The starting design is a nanobody (VHH) directed at an HPt domain-containing protein from the Terrabacteria group, and it has no reliably defined position on that target. Both the structures and the verdicts on whether a change helps, harms or leaves binding alone come from computation, not measurement.

Target, possibly one domain of the full protein: MDREQQVKLNFLEEAEAYYDRMESALLGGRQGDGDASNLDEVLRAAHSIKGGAAMMGFTPLSRVAHRLEDFLKILRARHGLAPLATDLETLLLQGVDSLRRVNQQHRLGRVVEESWLEREVYPPLRH

Starting nanobody: QVQLVESGGGLVQAGGSLRLSCAASGYTDGIFNMGWFRQAPGKEREGVAAMLLYLNTALYADSVKGRFTISRDKGKNTVYLQMDSLKPEDTATYYCAADVWGSDGDGFAHWGQGTQVTVSS

Co-folded model of the target and the binder:
């Protein structure tokens, strides 16, 4: 494995902390007054992954993060400070799982094809 | 709007060091990532280093890892690029860029004017 691949793999490893933070923010927000700030936390992490993945050349990962970000912007615009419904939380958690799945494909050195994204990743994110 | 101002470029001999600064002003609450890109004459612009501000994650291109260090000024939207062990191939115009909330497409949408770095043999 050359140095370029090792730097890119380090990014993919560090990205897991971003996914963990998204998941924690979504699960922790059930308890109260942090609903809008919890969405902002998920948005910040998704936006960071979009930018970082693009810089490191992980275009499929960046695109999934972009779609999740777009969904979150719509939710924030509609919900304001209101708590998220449980089914919306579930959809957002599925979006985080989609990021992890694409991240893992990159870690395994697999080519992530658009047809795979359309079959396995995008259907949960189409809402 | 966000304005980005680079400083610190110049002429340096191979093996030398420079420190670039990029200060962001204006609507800075929307800045999520800041980074450095460079473009040498006749080449495409390439990413050099970035800071993902949410968790302060530093990213580097392979060509500069171990020689360049990106950092940020806590409490201000200023990032630095410490460039050590400079080589003639590092000669380029260096641009600061910011990835701001609401940007279209992938990557960085706001750019500074650039600062020249020239490394002589």
């Amino acid at each position: 494995m050359d140095r370029e691949q090792q730097v890119k793999l380090n990014f993919l490893e560090e990205a897991e902390a971003y996914y963990d933070r998204m998941e924690s923010a979504l699960l922790g927000g059930r308890q109260g007054d942090g609903d809008a700030s919890n969405l902002d936390e998920v948005l910040r992490a998704a936006h960071s992954i979009k930018g970082g993945a693009a810089m490191m050349g992980f275009t499929p990962l960046s695109r999934v993060a972009h779609r999740l970000e777009d969904f979150l912007k719509i939710l924030r615009a509609r919900h304001g400070l209101a708590p998220l419904a449980t089914d919306l939380e579930t959809l957002l958690l599925q979006g985080v799982d989609s990021l992890r799945r694409v991240n893992q494909q990159h870690r395994l050195g697999r080519v992530v094809e658009e047809s795979w994204l359309e079959r396995e990743v995008y259907p949960p994110l189409r809402h | 709007q966000v304005q980005l101002v680079e400083s610190g470029g110049g002429l340096v001999q191979a093996g030398g060091s420079l420190r670039l600064s990029c200060a962001a002003s204006g609507y800075t609450d929307g800045i999520f990532n800041m980074g450095w890109f460079r473009q040498a004459p006749g080449k495409e612009r390439e990413g050099v280093a970035a800071m993902l501000l949410y968790l302060n994650t530093a990213l580097y291109a392979d060509s500069v890892k171990g020689r360049f260090t990106i950092s940020r000024d806590k409490g201000k939207n200023t990032v630095y690029l410490q460039m050590d062990s400079l080589k003639p191939e590092d000669t380029a115009t260096y641009y600061c860029a910011a990835d701001v909330w609401g940007s279209d497409g992938d990557g960085f949408a706001h750019w500074g004017q650039g600062t020249q770095v020239t490394v002589s043999s």

Residues are numbered sequentially along each chain, not by an antibody scheme. Every swap is in the binder, and each mutant is built on and compared with the reference, the best design up to that point.

The first mutant combines F32->W and N33->S in CDR1, where neither original residue has contacts that can be assigned. It ranks worse. Its placement is just as uncertain, so the structure offers no explanation.

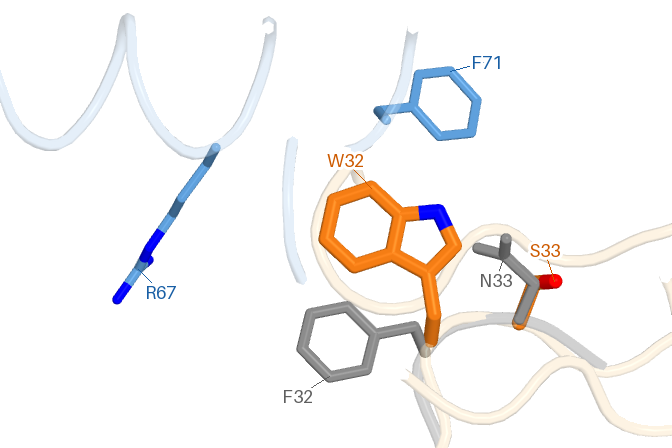
F32->W and N33->S near target R67 and F71, with the old binder laid onto the new pose, old side chains gray, new ones orange and target residues blue. The close-ups each come from a single predicted structure, whose polar contacts are dashed; some don't hold up in repeat predictions, and the text doesn't count them.

In CDR3, G102->E and S103->N replace small residues that likewise have no known partners. The pair is predicted to be advantageous and becomes the reference. The nanobody now has a defined pose, with a backbone hydrogen bond between N103 and target K50, while E102 makes no consistent contact. Losing a flexible glycine may steady the loop, but neither swap can be credited alone.

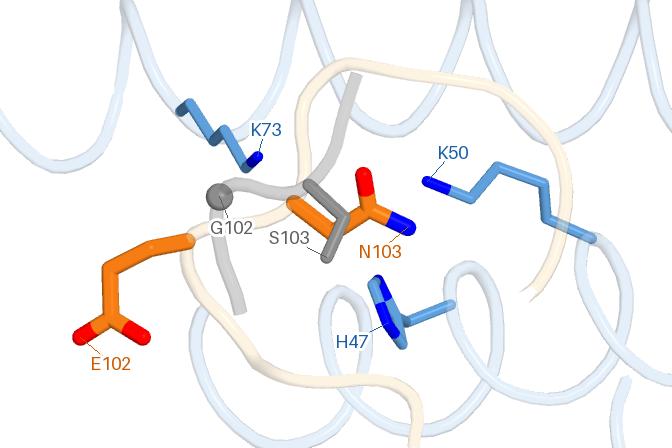
G102->E and S103->N with target H47, K50 and K73.

F32->D in CDR1 is paired with F108->W in CDR3. F32 rests against target R44 and H47, whereas F108 only grazes target G51. This mutant ranks worse. The pose becomes uncertain, possibly through loss of the ring at 32, added bulk at 108, or both.

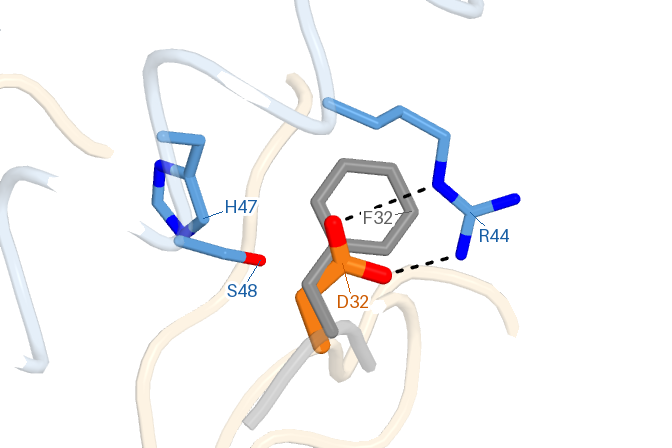
F32->D with target R44, H47 and S48.

The next swaps are T57->S in CDR2 and W101->I in CDR3. T57 lies against target Y18 and hydrogen-bonds to it; W101 contacts target L43 and forms a backbone hydrogen bond with target K73. Together they are predicted to diminish binding sharply, and no dependable pose remains. Serine keeps threonine's hydroxyl but lacks its methyl group, which could loosen the fit at Y18, although the effect of I101 cannot be separated here.

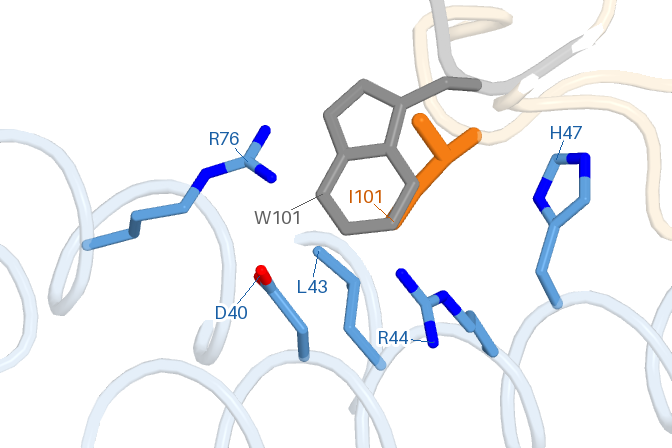
W101->I with target D40, L43, R44, H47 and R76.

F32->D is then made alone, removing the ring that meets target R44 and H47. It ranks far worse. The binder loses its defined placement, suggesting that in this reference a carboxylate cannot make up for the aromatic contact.

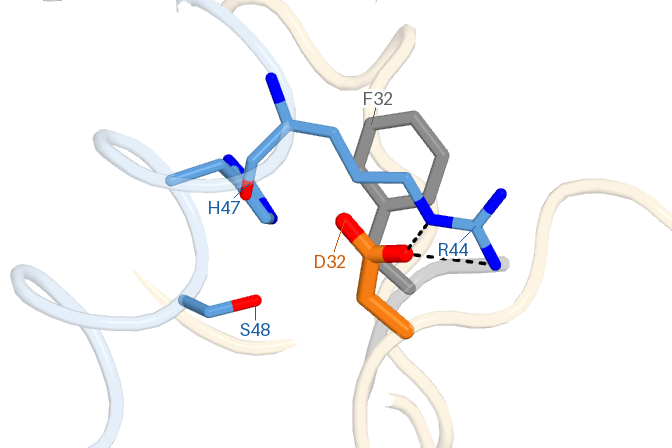
The single swap F32->D with target R44, H47 and S48.

D99->A and D104->Q remove negative charges from CDR3. D99 contacts and hydrogen-bonds to target H47, while D104 forms a salt bridge with target K73 and a backbone hydrogen bond with target H66. The combination is predicted to be severely damaging, and it cannot be placed with confidence. Alanine has no side-chain group for hydrogen bonding and glutamine cannot form a salt bridge, so either loss could loosen the loop's hold on this basic surface.

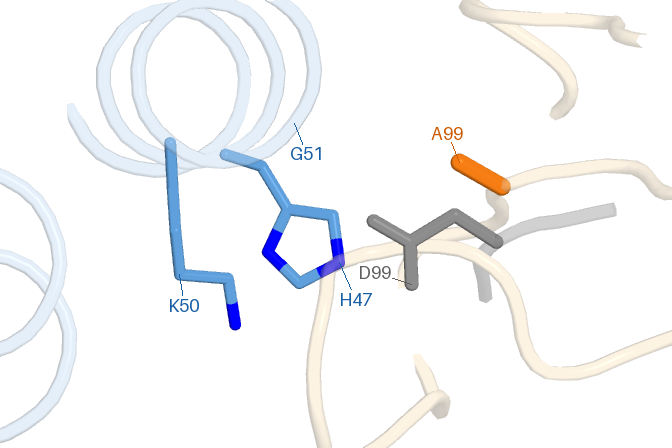
D99->A with target H47, K50 and G51.

W101->I returns, now with A58->T in CDR2. A58 has no regular partner on the target, and W101 still meets target L43 and, through a backbone bond, K73. The mutant ranks better and becomes the reference. I101 keeps those interactions and also nestles against target R44 and H47, while binder D99 loses its close packing with H47 and T58 makes no lasting contact. A compact, branched side chain may suit this spot better than an indole, though T58 could contribute indirectly. The result also casts suspicion on T57->S in the earlier pairing.

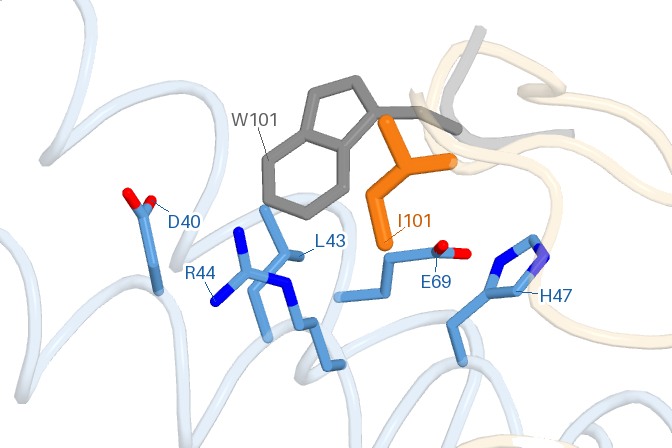
W101->I with target D40, L43, R44, H47 and E69.

Another mutant carries Y54->M in CDR2 and G105->L in CDR3. Y54 lies among target Y18, R21, E41, R44 and A45, hydrogen-bonding to R21 and E41, and G105 has a backbone hydrogen bond with target K50. Predicted binding is greatly diminished, and the pose is no longer well defined. Methionine offers neither tyrosine's flat ring nor its hydroxyl, and leucine may restrict a backbone shape that glycine allows.

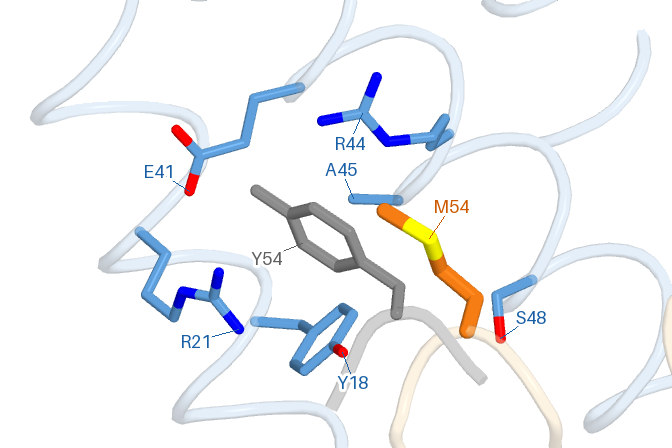
Y54->M with target Y18, R21, E41, R44, A45 and S48.

N33->Y in CDR1 and N56->L in CDR2 alter residues with only light contacts: N33 brushes target H47, S48 and G51, and N56 skims target Y18. The design ranks far worse, with no trustworthy placement. The original contacts do not explain so large a drop, though tyrosine may be too big for the space at 33.

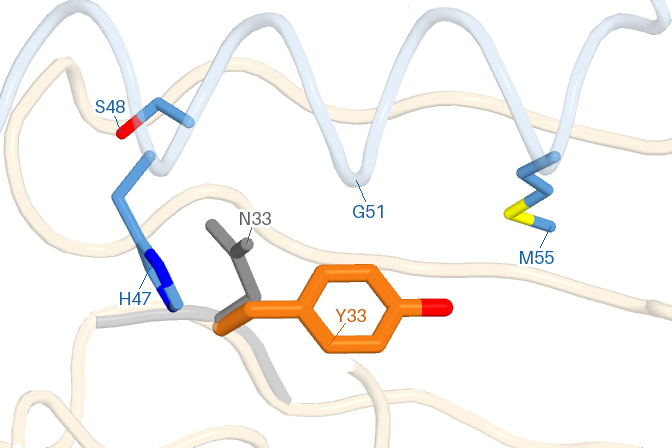
N33->Y with target H47, S48, G51 and M55, the mutant laid onto the earlier design's pose.

L55->I and L59->F keep both of these CDR2 positions hydrophobic. L55 leans on target A17 and Y18, and L59 sits in a nonpolar patch formed by target F11, G52 and M56. The swaps are predicted to be highly damaging, leaving the pose unresolved. Shape probably matters as well as hydrophobicity, since isoleucine branches closer to the backbone and phenylalanine needs more room.

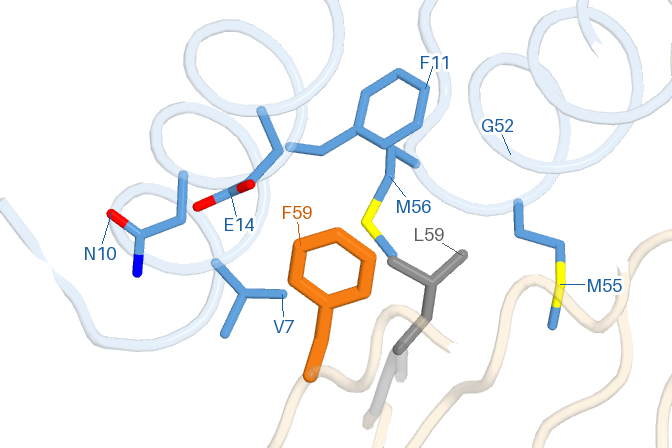
L59->F with target V7, N10, F11, E14, G52, M55 and M56.

Y54->R is combined with N103->Y. Y54 occupies its site among target Y18, R21, E41, R44 and A45, and N103 forms backbone hydrogen bonds with target K50 and K73. This mutant ranks much worse and has no settled position. Arginine could pair with E41, but it would also bring positive charge close to R21 and R44; the bulky tyrosine at 103 may add a separate problem.

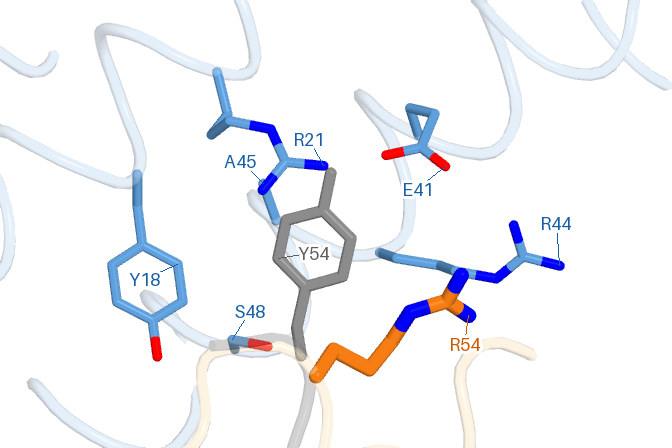
Y54->R with target Y18, R21, E41, R44, A45 and S48, the mutant laid onto the earlier design's pose.

The single swap L59->A shortens the side chain that meets target F11, G52 and M56. It is predicted to diminish binding strongly, and the model no longer places the binder reliably. Alanine probably leaves the nonpolar patch uncovered. Taken with the phenylalanine mutant, where a second swap clouds the reading, this suggests that leucine is about the size the site needs.

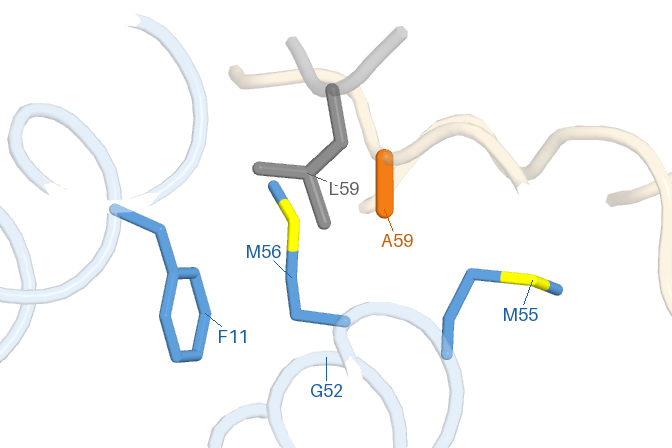
L59->A with target F11, G52, M55 and M56.

I101->W and N103->S restore starting residues in CDR3. I101 contacts target L43, R44 and H47 and has a backbone bond with K73, while N103 has backbone bonds with target K50 and K73. The double reversion ranks worse. W101 still reaches L43, R44 and H47 but lacks the K73 bond, and S103 has no stable contact. Binder D104 also loses its links to target H66 and K73, and framework D62 parts from target E4. The two reverted positions thus appear, jointly, to help hold the loop's polar contacts in place.

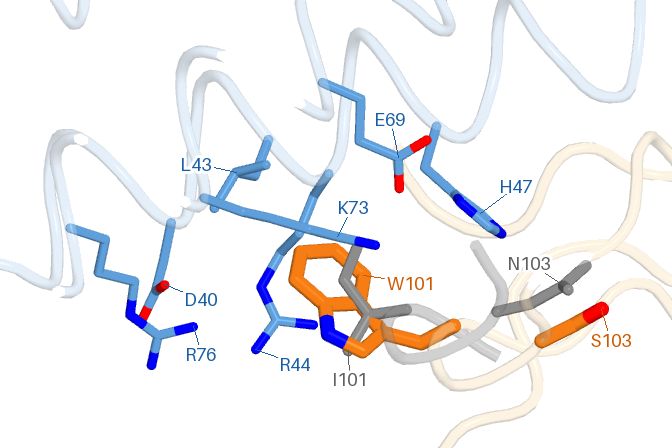
I101->W and N103->S with target D40, L43, R44, H47, E69, K73 and R76.

Y54->R is next paired with N103->G, again replacing the tyrosine bonded to target R21 and E41 and the asparagine linked to target K50 and K73. The predicted effect is very damaging, with no clear pose. A similar result with a tiny or a bulky residue at 103 points toward the shared arginine, although neither mutant isolates it.

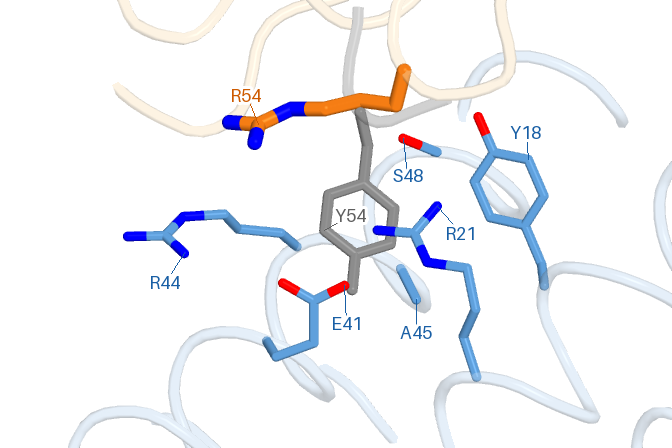
Y54->R with target Y18, R21, E41, R44, A45 and S48.

F32->D is made on the current reference, which carries T58 and I101 and in which F32 still rests against target R44 and H47. The swap is predicted to boost binding greatly, and this mutant becomes the reference. D32 forms a salt bridge with target R44, binder N33 gains a hydrogen bond to the backbone of target H47, and framework D62 gains a salt bridge with target R3. Binder D99 trades its hydrogen bond with H47 for close packing, and binder V100 loses its backbone bond to that histidine.

The same swap ranked far worse before A58->T and W101->I, so its value depends on the background. One plausible reading is that I101 now covers R44 and H47, making the phenylalanine dispensable and freeing position 32 for charge pairing.

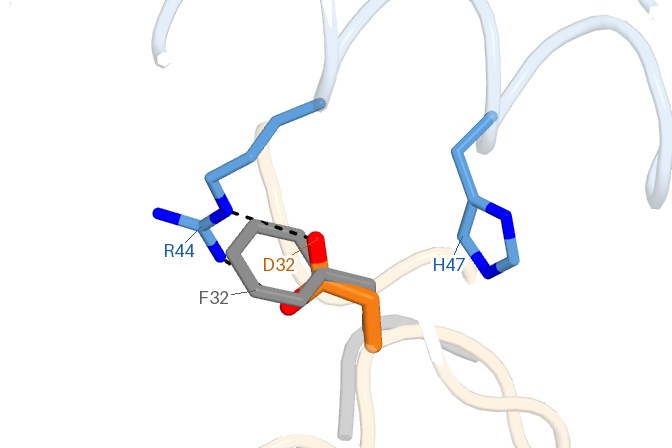
F32->D with target R44 and H47.

V100->H enlarges a CDR3 residue that has only glancing contact with target H47. It ranks far worse. H100 touches that histidine just as lightly, but contacts shift elsewhere. Binder D99 and E102 gain salt bridges with target K50 and R76, respectively, binder L55 replaces L52 against target S48, and binder Y54 loses its packing with target Y18 and R21. The new charge pairs apparently do not compensate for the disturbed fit of CDR2.

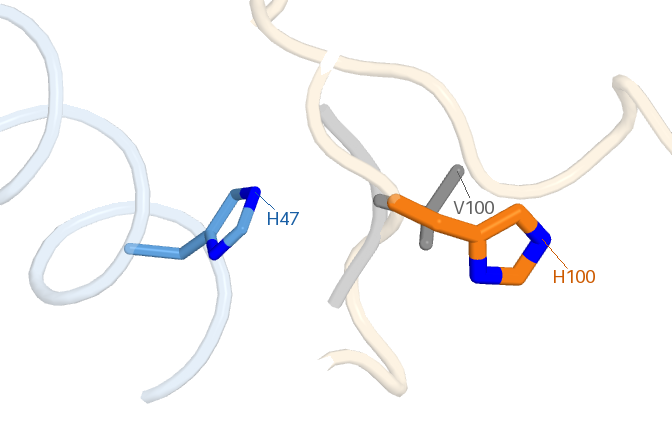
V100->H with target H47.

L52->Y in CDR2 is joined with D99->A in CDR3. L52 fits against target Y18, S48 and G52, and D99 against target H47. Predicted binding falls steeply, and the placement becomes uncertain. Tyrosine may crowd a site where the target's small residues allow a close approach, but D99->A also featured in an earlier damaging pair and could be responsible.

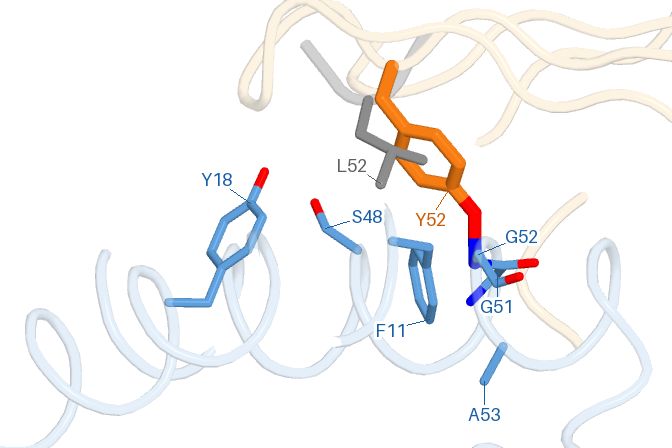
L52->Y with target F11, Y18, S48, G51, G52 and A53.

I101->F puts a ring in place of the branched side chain lying against target L43, R44 and H47. The swap is predicted to be strongly damaging. F101 keeps L43, R44 and the backbone bond with target K73, but contacts target R76 instead of H47. Binder D32 and D99 pick up interactions with H47, while binder N33 loses its bond to that residue's backbone. As with V100->H, binder L55 replaces L52 at target S48, and binder Y54 no longer lies against target Y18. The larger side chain seems to shift the nanobody enough to unsettle CDR2.

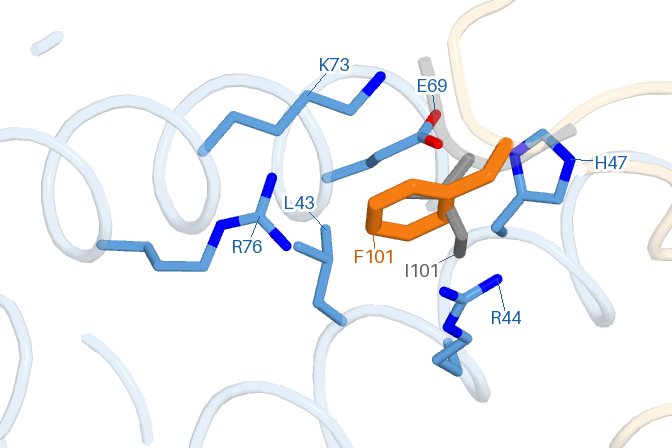
I101->F with target L43, R44, H47, E69, K73 and R76.

The best design overall carries F32->D, A58->T, W101->I, G102->E and S103->N. It ranks far better than the start, and its interface with the target's helices is predicted with moderate confidence.

Final nanobody: QVQLVESGGGLVQAGGSLRLSCAASGYTDGIDNMGWFRQAPGKEREGVAAMLLYLNTTLYADSVKGRFTISRDKGKNTVYLQMDSLKPEDTATYYCAADVIENDGDGFAHWGQGTQVTVSS

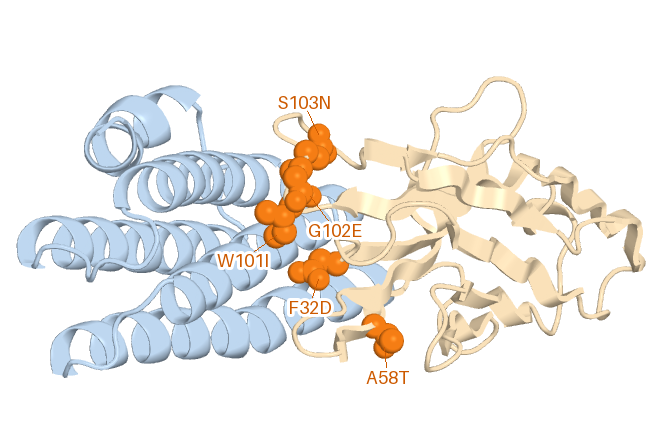
The whole final complex, with the target pale blue, the binder pale orange and side chains that differ from the start as orange spheres.

Against this target, the predictions favor a closely fitted CDR2. Binder Y54 supplies a ring for the site around target Y18, R21, R44 and A45, and a hydrogen bond to E41. Leucines at binder 52 and 55 and threonine at 57 surround target Y18, while L59 covers target F11, G52, M55 and M56. Of these, only position 59 is tested alone.

Around target L43, R44 and H47, the predictions favor a compact hydrophobic residue at binder 101, with valine retained at 100. Aspartate at binder 32 then pairs with R44, an advantage seen only with T58 and I101 present. Binder N33 and D99 also engage H47. Binder N103 through D106 form polar links with target K50, H66 and K73, including the salt bridge from D104, and framework D62 pairs with target R3.

The predictions argue against an aromatic ring at binder 101, histidine at 100 and alanine at 59. Less directly, they discourage replacing Y54, adding bulk at 33 or 52, and removing the acids at 99 and 104. Extra salt bridges appear to be a poor trade when they come at the cost of CDR2's fit around target Y18.